# Designing an antibody Fv against an AsnC/Lrp ligand binding domain

The target is an AsnC/Lrp transcription regulator ligand binding domain-containing protein from unclassified Candidatus Bathyarchaeota, and the sequence shown may be just one domain of it. The site spans two helices, the loops that follow them and a short stretch of strand.

Target sequence: MVSIAYILINMDIGKGSVLTEALKEIPEIKELYNVYGIYDYVVRVEAETIDQLKYIIAKKIRPLNHIKSTLTMIAIE

Starting Fv: VH: QVQLQQPGAELVKPGASVKLSCKASGYTFTNNFINWVKQRPGQGLEWIGNIVLAEGLTHYNEKFKNKATLTVDTSSSTAYMQLSSLTSDDSAVYYCANFWLREAYWGQGTLVTVSA VL: DIVMTQAAPSVPVTPGESVSISCRSSKSLVGSFGTSFVYWFLQRPGQSPQLLIYRASKRYSGVPDRFSGSGSGTAFTLRISRVEAEDVGVYYCLQDYSLSHTFGAGTKLELK

Modelled complex:
Amino acid sequence: MVSIAYILINMDIGKGSVLTEALKEIPEIKELYNVYGIYDYVVRVEAETIDQLKYIIAKKIRPLNHIKSTLTMIAIE
Amino acid sequence: QVQLQQPGAELVKPGASVKLSCKASGYTFTNNFINWVKQRPGQGLEWIGNIVLAEGLTHYNEKFKNKATLTVDTSSSTAYMQLSSLTSDDSAVYYCANFWLREAYWGQGTLVTVSA
Amino acid sequence: DIVMTQAAPSVPVTPGESVSISCRSSKSLVGSFGTSFVYWFLQRPGQSPQLLIYRASKRYSGVPDRFSGSGSGTAFTLRISRVEAEDVGVYYCLQDYSLSHTFGAGTKLELK
């Protein structure tokens, strides 16, 4: 059983490759897309529970440099 | 630079509890996390768990879930691990460490001796 | 959960030789982008562990280039070329692929 979050990320101008490399260092990120639109990136995070998703976001994603804002969508079957 | 400061030793009696400290400096405390690692004399390293310092979120090794409790005091930039119901099997050096991505910082370890 | 196996508890070596230390995992440690989530640490006698290699193959800042890591999937190797006396200690692999991290049991490097 897998819990899923999609995180939409806006980032500082000109820092795309630095942020992309950092995101690829996170084992729970299963998909990463550079997107055209209001946000710059969409990442898919997978974990066993919703509490683990919150933990991963707080420990591994929120501390990354160059993130301007995020929107987190937790999938509820 | 990041420093993790731990007291050198603790002598405790069986059945008691002990609360080990790990003071972080040189980093913004709110952007940091602490792993706790056990090493019995002459033995290898065991990961106990970690805590996100800004939010107090924890993840534990199942083996230590009923032995260790991780907490944080953001006002003093200090992480704590409480070990309960101590036995001789709990006699070990306990490290706090921050190792994630391309960084690693280790405290000097606290030697816990459980002795009647 | 994930078991990390270092089959050799010790490896004797003559100074100047090259050696390899192996670590195997009970499941693949490769992420969706090809990264292998393995660390190598060295613990010298009487000291705290120190990082040598992260992400299976990347050398930590200040670590001599005679240390290198390789491997993917479930098999990982730390190679030490031209071993020196200061390389004595216990080498541990660690996986952080899962939230519950696990160390290998360690491999002691001993000079003959």
């Amino acid at each position: 059983m897998v819990s899923i979050a999609y995180i939409l990320i806006n980032m500082d101008i000109g820092k795309g490759s630095v942020l992309t490399e950092a995101l690829k260092e996170i084992p729970e990120i299963k998909e990463l897309y550079n997107v055209y639109g209001i946000y710059d990136y969409v990442v898919r995070v997978e974990a066993e529970t919703i509490d683990q998703l919150k933990y991963i976001i707080a420990k591994k994603i929120r501390p990354l440099n160059h993130i301007k804002s995020t929107l987190t969508m937790i999938a509820i079957e | 630079q990041v420093q993790l400061q731990q007291p050198g030793a603790e002598l405790v009696k069986p059945g008691a509890s002990v609360k080990l400290s790990c003071k972080a400096s040189g980093y913004t405390f709110t952007n940091n996390f602490i792993n706790w690692v056990k090493q019995r004399p002459g033995q290898g390293l065991e990961w106990i768990g970690n805590i996100v310092l800004a939010e107090g979120l924890t993840h534990y090794n199942e083996k230590f879930k009923n032995k260790a409790t991780l907490t944080v005091d953001t006002s003093s930039s200090t992480a704590y691990m409480q070990l309960s119901s101590l036995t001789s099997d709990d006699s070990a050096v306990y490290y706090c460490a921050n190792f994630w991505l391309r960084e690693a910082y280790w405290g000097q370890g606290t030697l816990v001796t459980v002795s009647a | 959960d994930i078991v990390m196996t270092q089959a050799a508890p010790s490896v004797p070596v003559t100074p100047g030789e090259s050696v390899s230390i192996s670590c195997r995992s009970s499941k693949s440690l490769v992420g969706s982008f090809g990264t292998s989530f393995v660390y190598w640490f060295l613990q010298r006698p009487g000291q705290s562990p120190q990082l040598l290699i992260y992400r299976a193959s990347k050398r930590y800042s200040g670590v001599p280039d005679r240390f290198s890591g390789s491997g993917s999937g479930t098999a990982f190797t730390l190679r030490i070329s031209r071993v020196e006396a200061e390389d004595v200690g216990v080498y541990y692999c660690l996986q952080d692929y899962s939230l519950s991290h696990t160390f290998g049991a360690g491999t002691k490097l001993e000079l003959k």

All structures here are modeled, and every binding outcome is a prediction drawn from them, not a measurement. Numbering runs sequentially along each chain and follows no antibody scheme. Binder residues carry VH or VL, and unprefixed residues belong to the target.

At the outset, VH mostly faces the helix bearing Y55, K59 and K60, while VL mostly covers the stretch from K24 to L32. This starting design is the first lead.

## 1. VL S32->I + VL Y97->M

VL S32, in CDR-L1, lies against K30 and hydrogen-bonds to its backbone. VL Y97, in CDR-L3, rests on P27. Built from the current lead, this variant is predicted to bind neither more strongly nor more weakly.

Isoleucine keeps the K30 contact without the hydrogen bond, and methionine only grazes P27 and E28. VL F33 loses E31, while VH N50 settles against Y55. The hydrogen bond appears dispensable here, and the lead stays as it is.

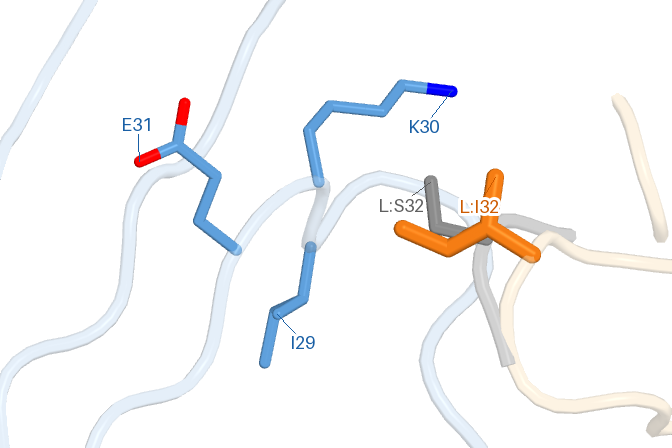
VL S32->I beside target I29, K30 and E31, with the old side chain gray, the new one orange and target residues blue. In every panel, a dashed line is a polar contact in that particular model; the description keeps to bonds found in a majority of the models.

## 2. VH E55->S + VH W100->F

VH E55, in CDR-H2, forms a salt bridge with R62, and VH W100, in CDR-H3, presses on K60. The variant should bind about as avidly as the current lead.

Serine makes no lasting contact, but the smaller ring still reaches K60. The salt bridge may be worth little, or phenylalanine may offset its loss. Neither substitution is kept.

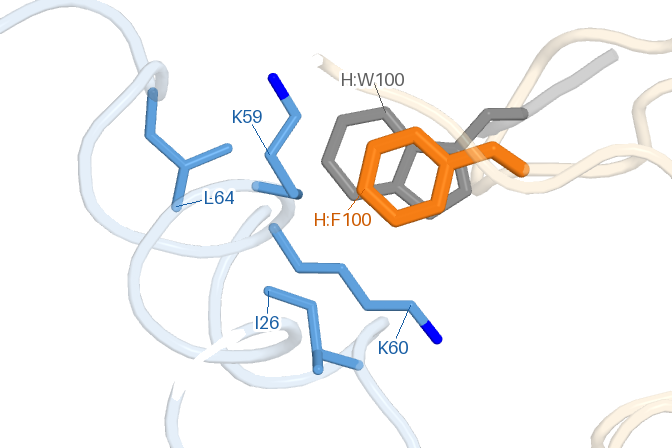
VH W100->F with target I26, K59, K60 and L64.

## 3. VH T58->I + VL S32->Y

VH T58 only brushes Y55, and VL S32 holds K30. With these substitutions, binding is likely to be much poorer, and both are discarded.

The model gives no reliable binding arrangement. Since variant 1 tolerates losing the serine's hydrogen bond, tyrosine's bulk or a disturbance of CDR-H2 is a more plausible cause.

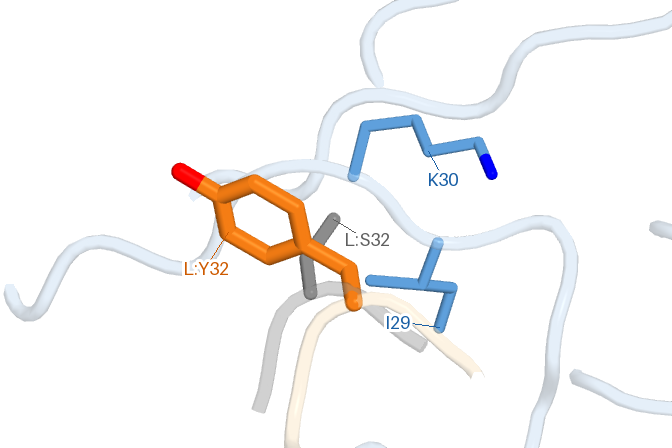
VL S32->Y near target I29 and K30.

## 4. VH L57->E + VL D96->S

VH L57 lies on the Y55 ring, while VL D96 sits at the fringe of P27 and K60. Relative to the current lead, predicted affinity is sharply lowered.

The complex is too uncertain for contacts to be read. A carboxylate may be a poor cover for an aromatic ring, and removing the aspartate may weaken attraction to K60. The lead is unchanged.

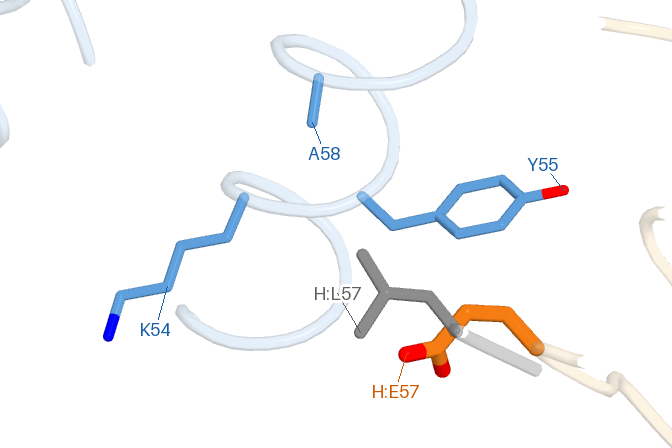
VH L57->E among target K54, Y55 and A58.

## 5. VH F33->P + VL F33->T

VH F33, in CDR-H1, leans on K59. VL F33 spreads across K24, I29, E31 and L32. Applied to the current lead, the pair is predicted to disfavor binding strongly and is dropped.

No dependable pose emerges. Threonine is probably too small to cover the VL patch, and proline may distort the VH backbone. Either could suffice.

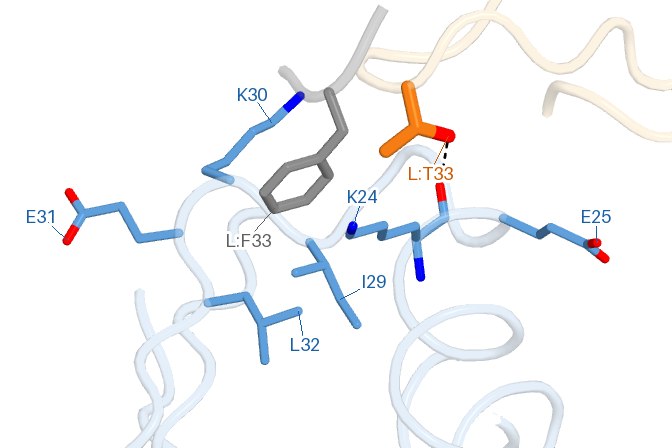
VL F33->T with target K24, E25, I29, K30, E31 and L32.

## 6. VH F33->A

Here only the VH ring against K59 changes. The variant is probably indistinguishable from the current lead in binding and does not replace it.

Alanine still touches K59, although VH L101 loses contact with E25. A methyl group seems sufficient at this position, so simple loss of the VH ring is unlikely to explain variant 5.

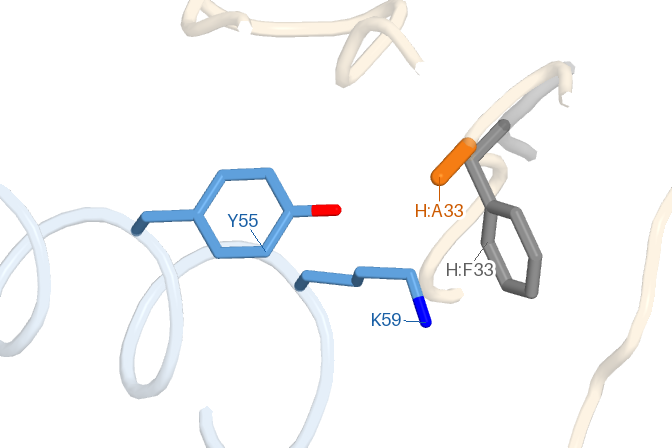
VH F33->A beside target Y55 and K59.

## 7. VH F33->Y + VL F33->W

Both phenylalanines grow, the VH one at K59 and the VL one over K24, I29, E31 and L32. The modeled binder is neither stronger nor weaker than the current lead, which stays.

Each new ring keeps its predecessor's partners. Both sites appear to have room for a larger aromatic, with no evident reward for the extra size.

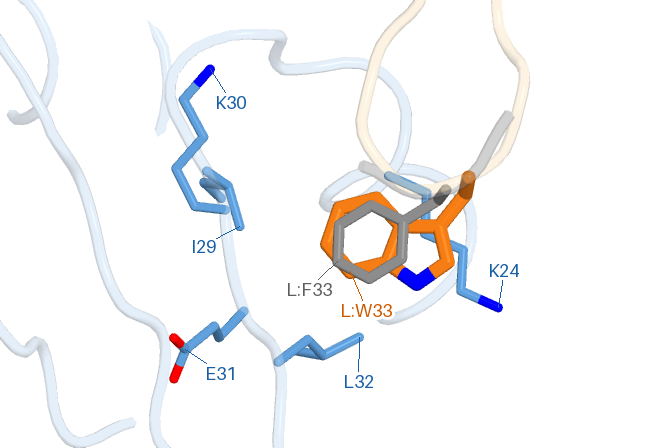
VL F33->W against target K24, I29, K30, E31 and L32.

## 8. VH L57->W + VL L99->Y

These leucines meet the same helix, VH L57 at Y55 and VL L99, in CDR-L3, at Q52, Y55 and I56. The variant should bind less avidly than the current lead and is set aside.

Its placement on the target is uncertain. Large rings may crowd Y55 where leucines fit, though we cannot tell which substitution matters more.

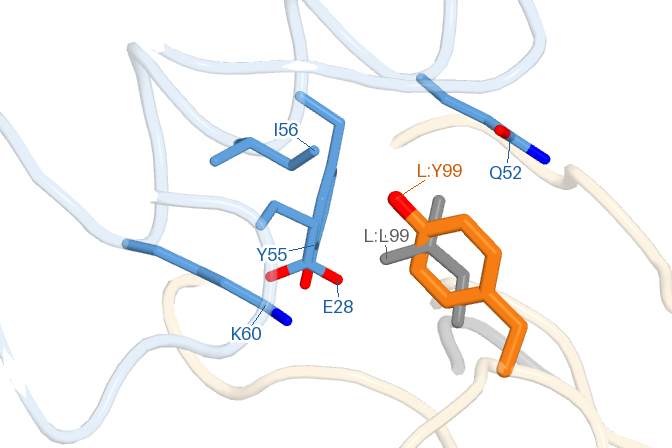
VL L99->Y with target E28, Q52, Y55, I56 and K60.

## 9. VL S32->D + VL F33->H

These CDR-L1 neighbors contact K30 and the patch around I29 and L32, respectively. If both are changed, binding is likely to be poorer, so the lead is retained.

The model settles on no trustworthy complex. Histidine is smaller and more polar than phenylalanine or tryptophan, and may cover the patch less well. Any attraction between aspartate and K30 does not rescue the pair.

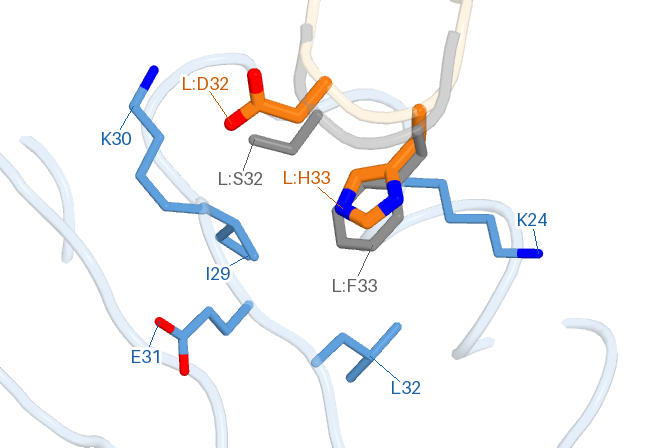
VL F33->H and VL S32->D near target K24, I29, K30, E31 and L32.

## 10. VH F33->P + VH E103->F

VH F33 touches K59, whereas VH E103, in CDR-H3, has no persistent target partner. Computed affinity falls relative to the current lead, and neither change is adopted.

The binding mode is unresolved. Both proline variants lose ground while alanine and tyrosine are tolerated, which suggests a backbone problem. Proline is never tested alone, however.

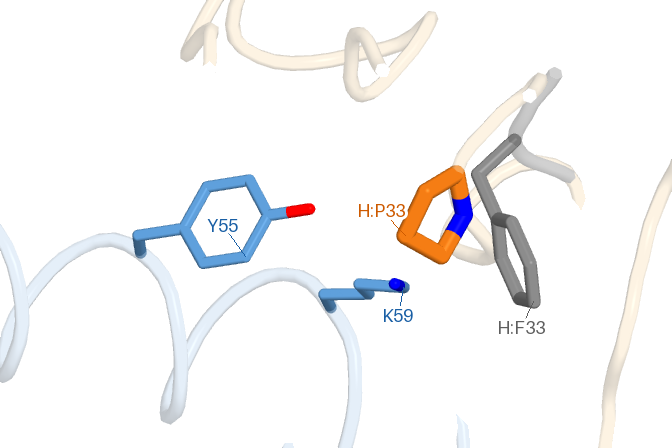
VH F33->P near target Y55 and K59, with the variant laid onto the earlier design's pose.

## 11. VH L101->Q + VL T35->V

VH L101, in CDR-H3, lies against E25, and VL T35, in CDR-L1, skims K24 and E25. Together these substitutions are predicted to favor binding, and the variant becomes the current lead.

Glutamine lightly touches A22 and E25, while valine now packs against E25. A polar amide may suit this acidic helix surface better than leucine, and valine may fit the glutamate's methylene groups. The credit cannot be divided.

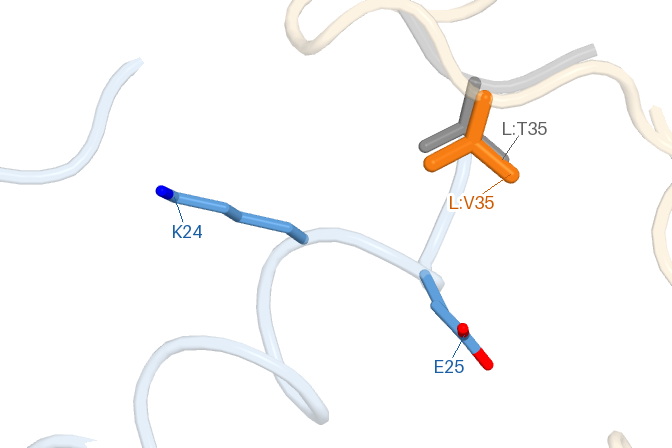
VL T35->V beside target K24 and E25.

## 12. VH W100->F

In the new lead, VH W100 contacts I26 and K60. Binding is probably indistinguishable after this substitution, so it is not carried forward.

Phenylalanine keeps K60 and exchanges I26 for L64. Trading one hydrophobic partner for another plausibly leaves the balance even.

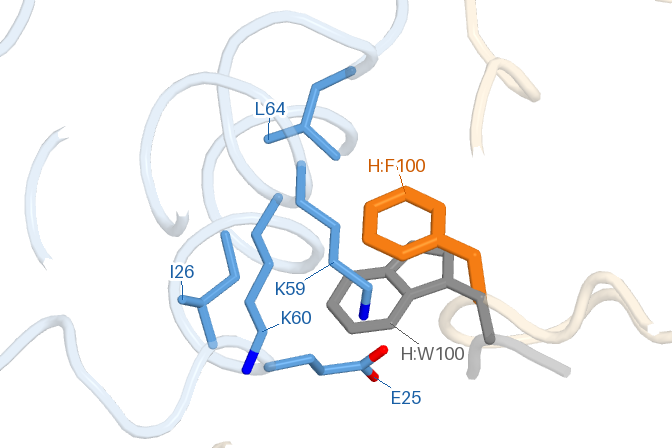
VH W100->F among target E25, I26, K59, K60 and L64.

## 13. VH F33->L + VL Y97->N

VH F33 meets K59, and VL Y97 covers P27. The variant is predicted to be a far weaker binder than the current lead and is rejected.

No convincing pose is found. Methionine is tolerated at VL 97 in variant 1, so short, polar asparagine may leave P27 poorly covered. Branched leucine could also fit badly at VH 33.

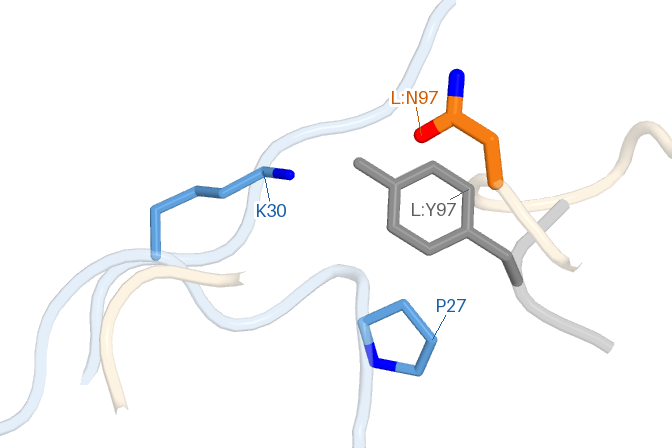
VL Y97->N near target P27 and K30.

## 14. VH F33->A + VH W100->F

VH F33 contacts K59, and VH W100 contacts I26 and K60. This binder should hold the target more avidly than the current lead, and it takes over that role.

Alanine retains K59, and phenylalanine touches K60 and L64. The salt bridge from VL K58 to E25 disappears. Each substitution is neutral alone, alanine on the starting design and phenylalanine on the preceding lead. Trimming both may let VH seat better on the helix, but the contacts do not establish this.

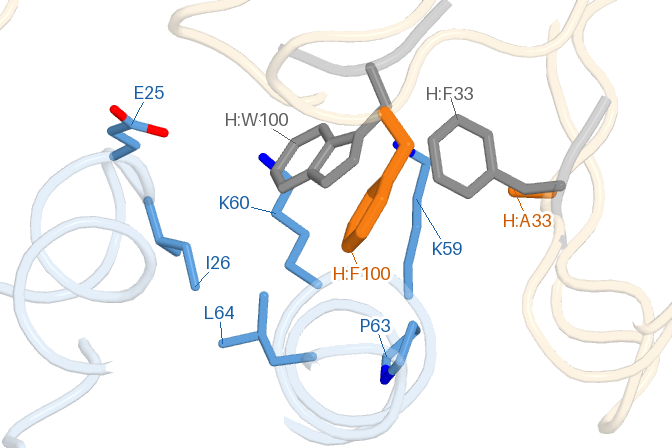
VH W100->F and VH F33->A with target E25, I26, K59, K60, P63 and L64.

## 15. VL L99->R

VL L99 nestles among Q52, Y55 and I56. If arginine replaces it, binding is likely to be much poorer, and leucine stays.

The model cannot place this binder with confidence. With only one substitution, the attribution is clear. A long, charged side chain presumably suits this largely nonpolar spot badly, especially on a lysine-rich helix. The tyrosine in variant 8 is also consistent with limited room.

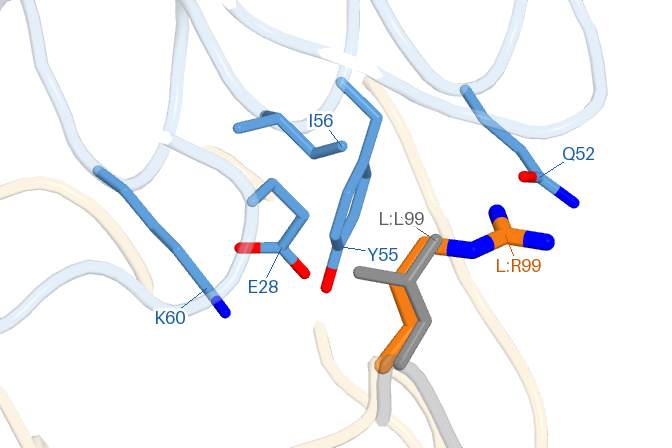
VL L99->R among target E28, Q52, Y55, I56 and K60.

## 16. VH E55->W + VL F37->M

VH E55 now touches A58 as well as pairing with R62. VL F37 covers E25, I26 and P27. Predicted affinity is lowered relative to the current lead, which is kept.

Tryptophan retains A58 but cannot form the salt bridge, and methionine loses I26. VL V35 regains contact with E25. Because variant 2 tolerates losing the bridge, tryptophan's bulk or removal of the VL ring may matter more.

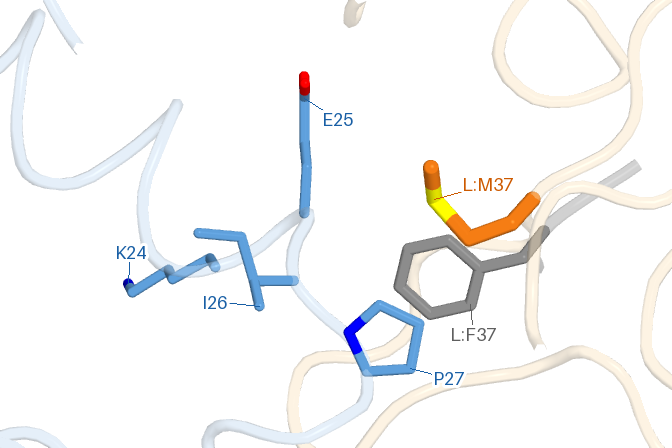
VL F37->M against target K24, E25, I26 and P27.

## 17. VH N31->K

VH N31, in CDR-H1, makes no sustained contact with the target. Applied to the current lead, lysine is predicted to favor binding, and it is carried forward.

The longer side chain reaches P63. Elsewhere, VH N50 gains contact with K59, and VL H101 hydrogen-bonds to that same target lysine. The benefit probably comes from methylene groups meeting the proline and a small adjustment of the interface, since no new salt bridge appears.

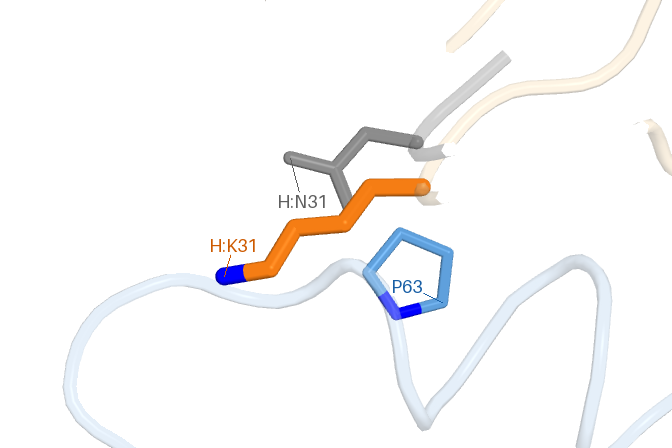
VH N31->K beside target P63.

## 18. VH N32->Y

The adjacent VH N32 also lacks a regular target partner. This variant is probably a looser binder than the current lead and is not kept.

Tyrosine finds no partner either, and VH E55 loses its contact with A58. The contacts explain little, so the effect may be indirect, through the shape of CDR-H1.

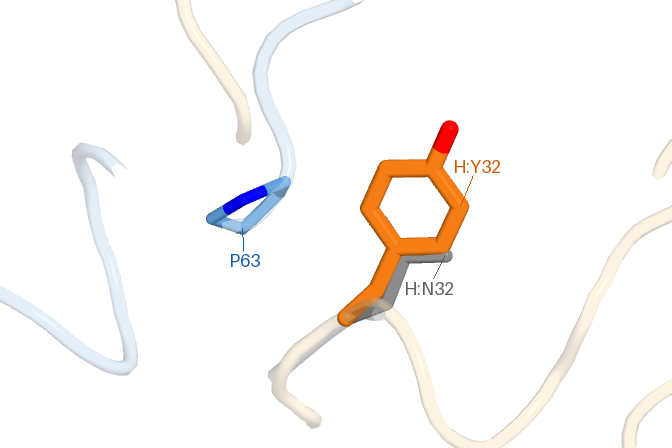
VH N32->Y with target P63.

## The resulting design

Variant 17 is the best overall, carrying VH N31->K + VH F33->A + VH W100->F + VH L101->Q + VL T35->V. It is predicted to bind far better than the starting design, and its interface is modeled with confidence.

Final Fv: VH: QVQLQQPGAELVKPGASVKLSCKASGYTFTKNAINWVKQRPGQGLEWIGNIVLAEGLTHYNEKFKNKATLTVDTSSSTAYMQLSSLTSDDSAVYYCANFFQREAYWGQGTLVTVSA VL: DIVMTQAAPSVPVTPGESVSISCRSSKSLVGSFGVSFVYWFLQRPGQSPQLLIYRASKRYSGVPDRFSGSGSGTAFTLRISRVEAEDVGVYYCLQDYSLSHTFGAGTKLELK

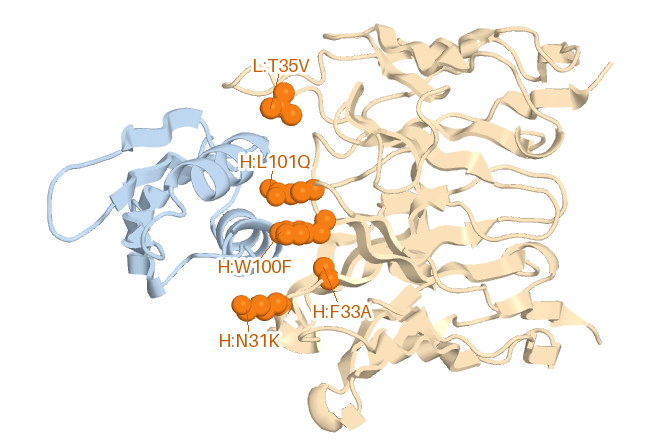
The whole final complex, with the target pale blue, the binder pale orange and side chains that differ from the start as orange spheres.

## What the predictions favor

Around Y55, the predictions favor moderately sized nonpolar side chains: leucines at VL 99 and VH 57, supported by VH V52, VH H59 and a hydrogen bond from VH N50. Arginine at VL 99 is the clearest thing to avoid. Variants with large rings at these leucine positions, or glutamate at VH 57, also fare worse, though only as pairs.

Along K59 to L64, the favored combination is alanine at VH 33 with phenylalanine at VH 100, plus lysine at VH 31 reaching P63. VH E55 pairs with R62, although that bridge appears replaceable. Tyrosine at VH 32 is disfavored, and proline at VH 33 is suspect.

From K24 to L32, the models favor broad hydrophobic cover: phenylalanine or tryptophan at VL 33, with VL F37 and VL Y97 on P27. Variants with smaller polar residues at VL 33 or VL 97 lose ground, always alongside another substitution.

The helix bearing E25 takes polar partners. In the final model, VL R55 and VH R102 form salt bridges with E25, and VH Q101 hydrogen-bonds to the A22 backbone. That glutamine is favored together with VL V35, whose own contact comes and goes. Overall, the predictions favor preserving the hydrophobic contacts and tuning size and polarity around them over simply adding bulk.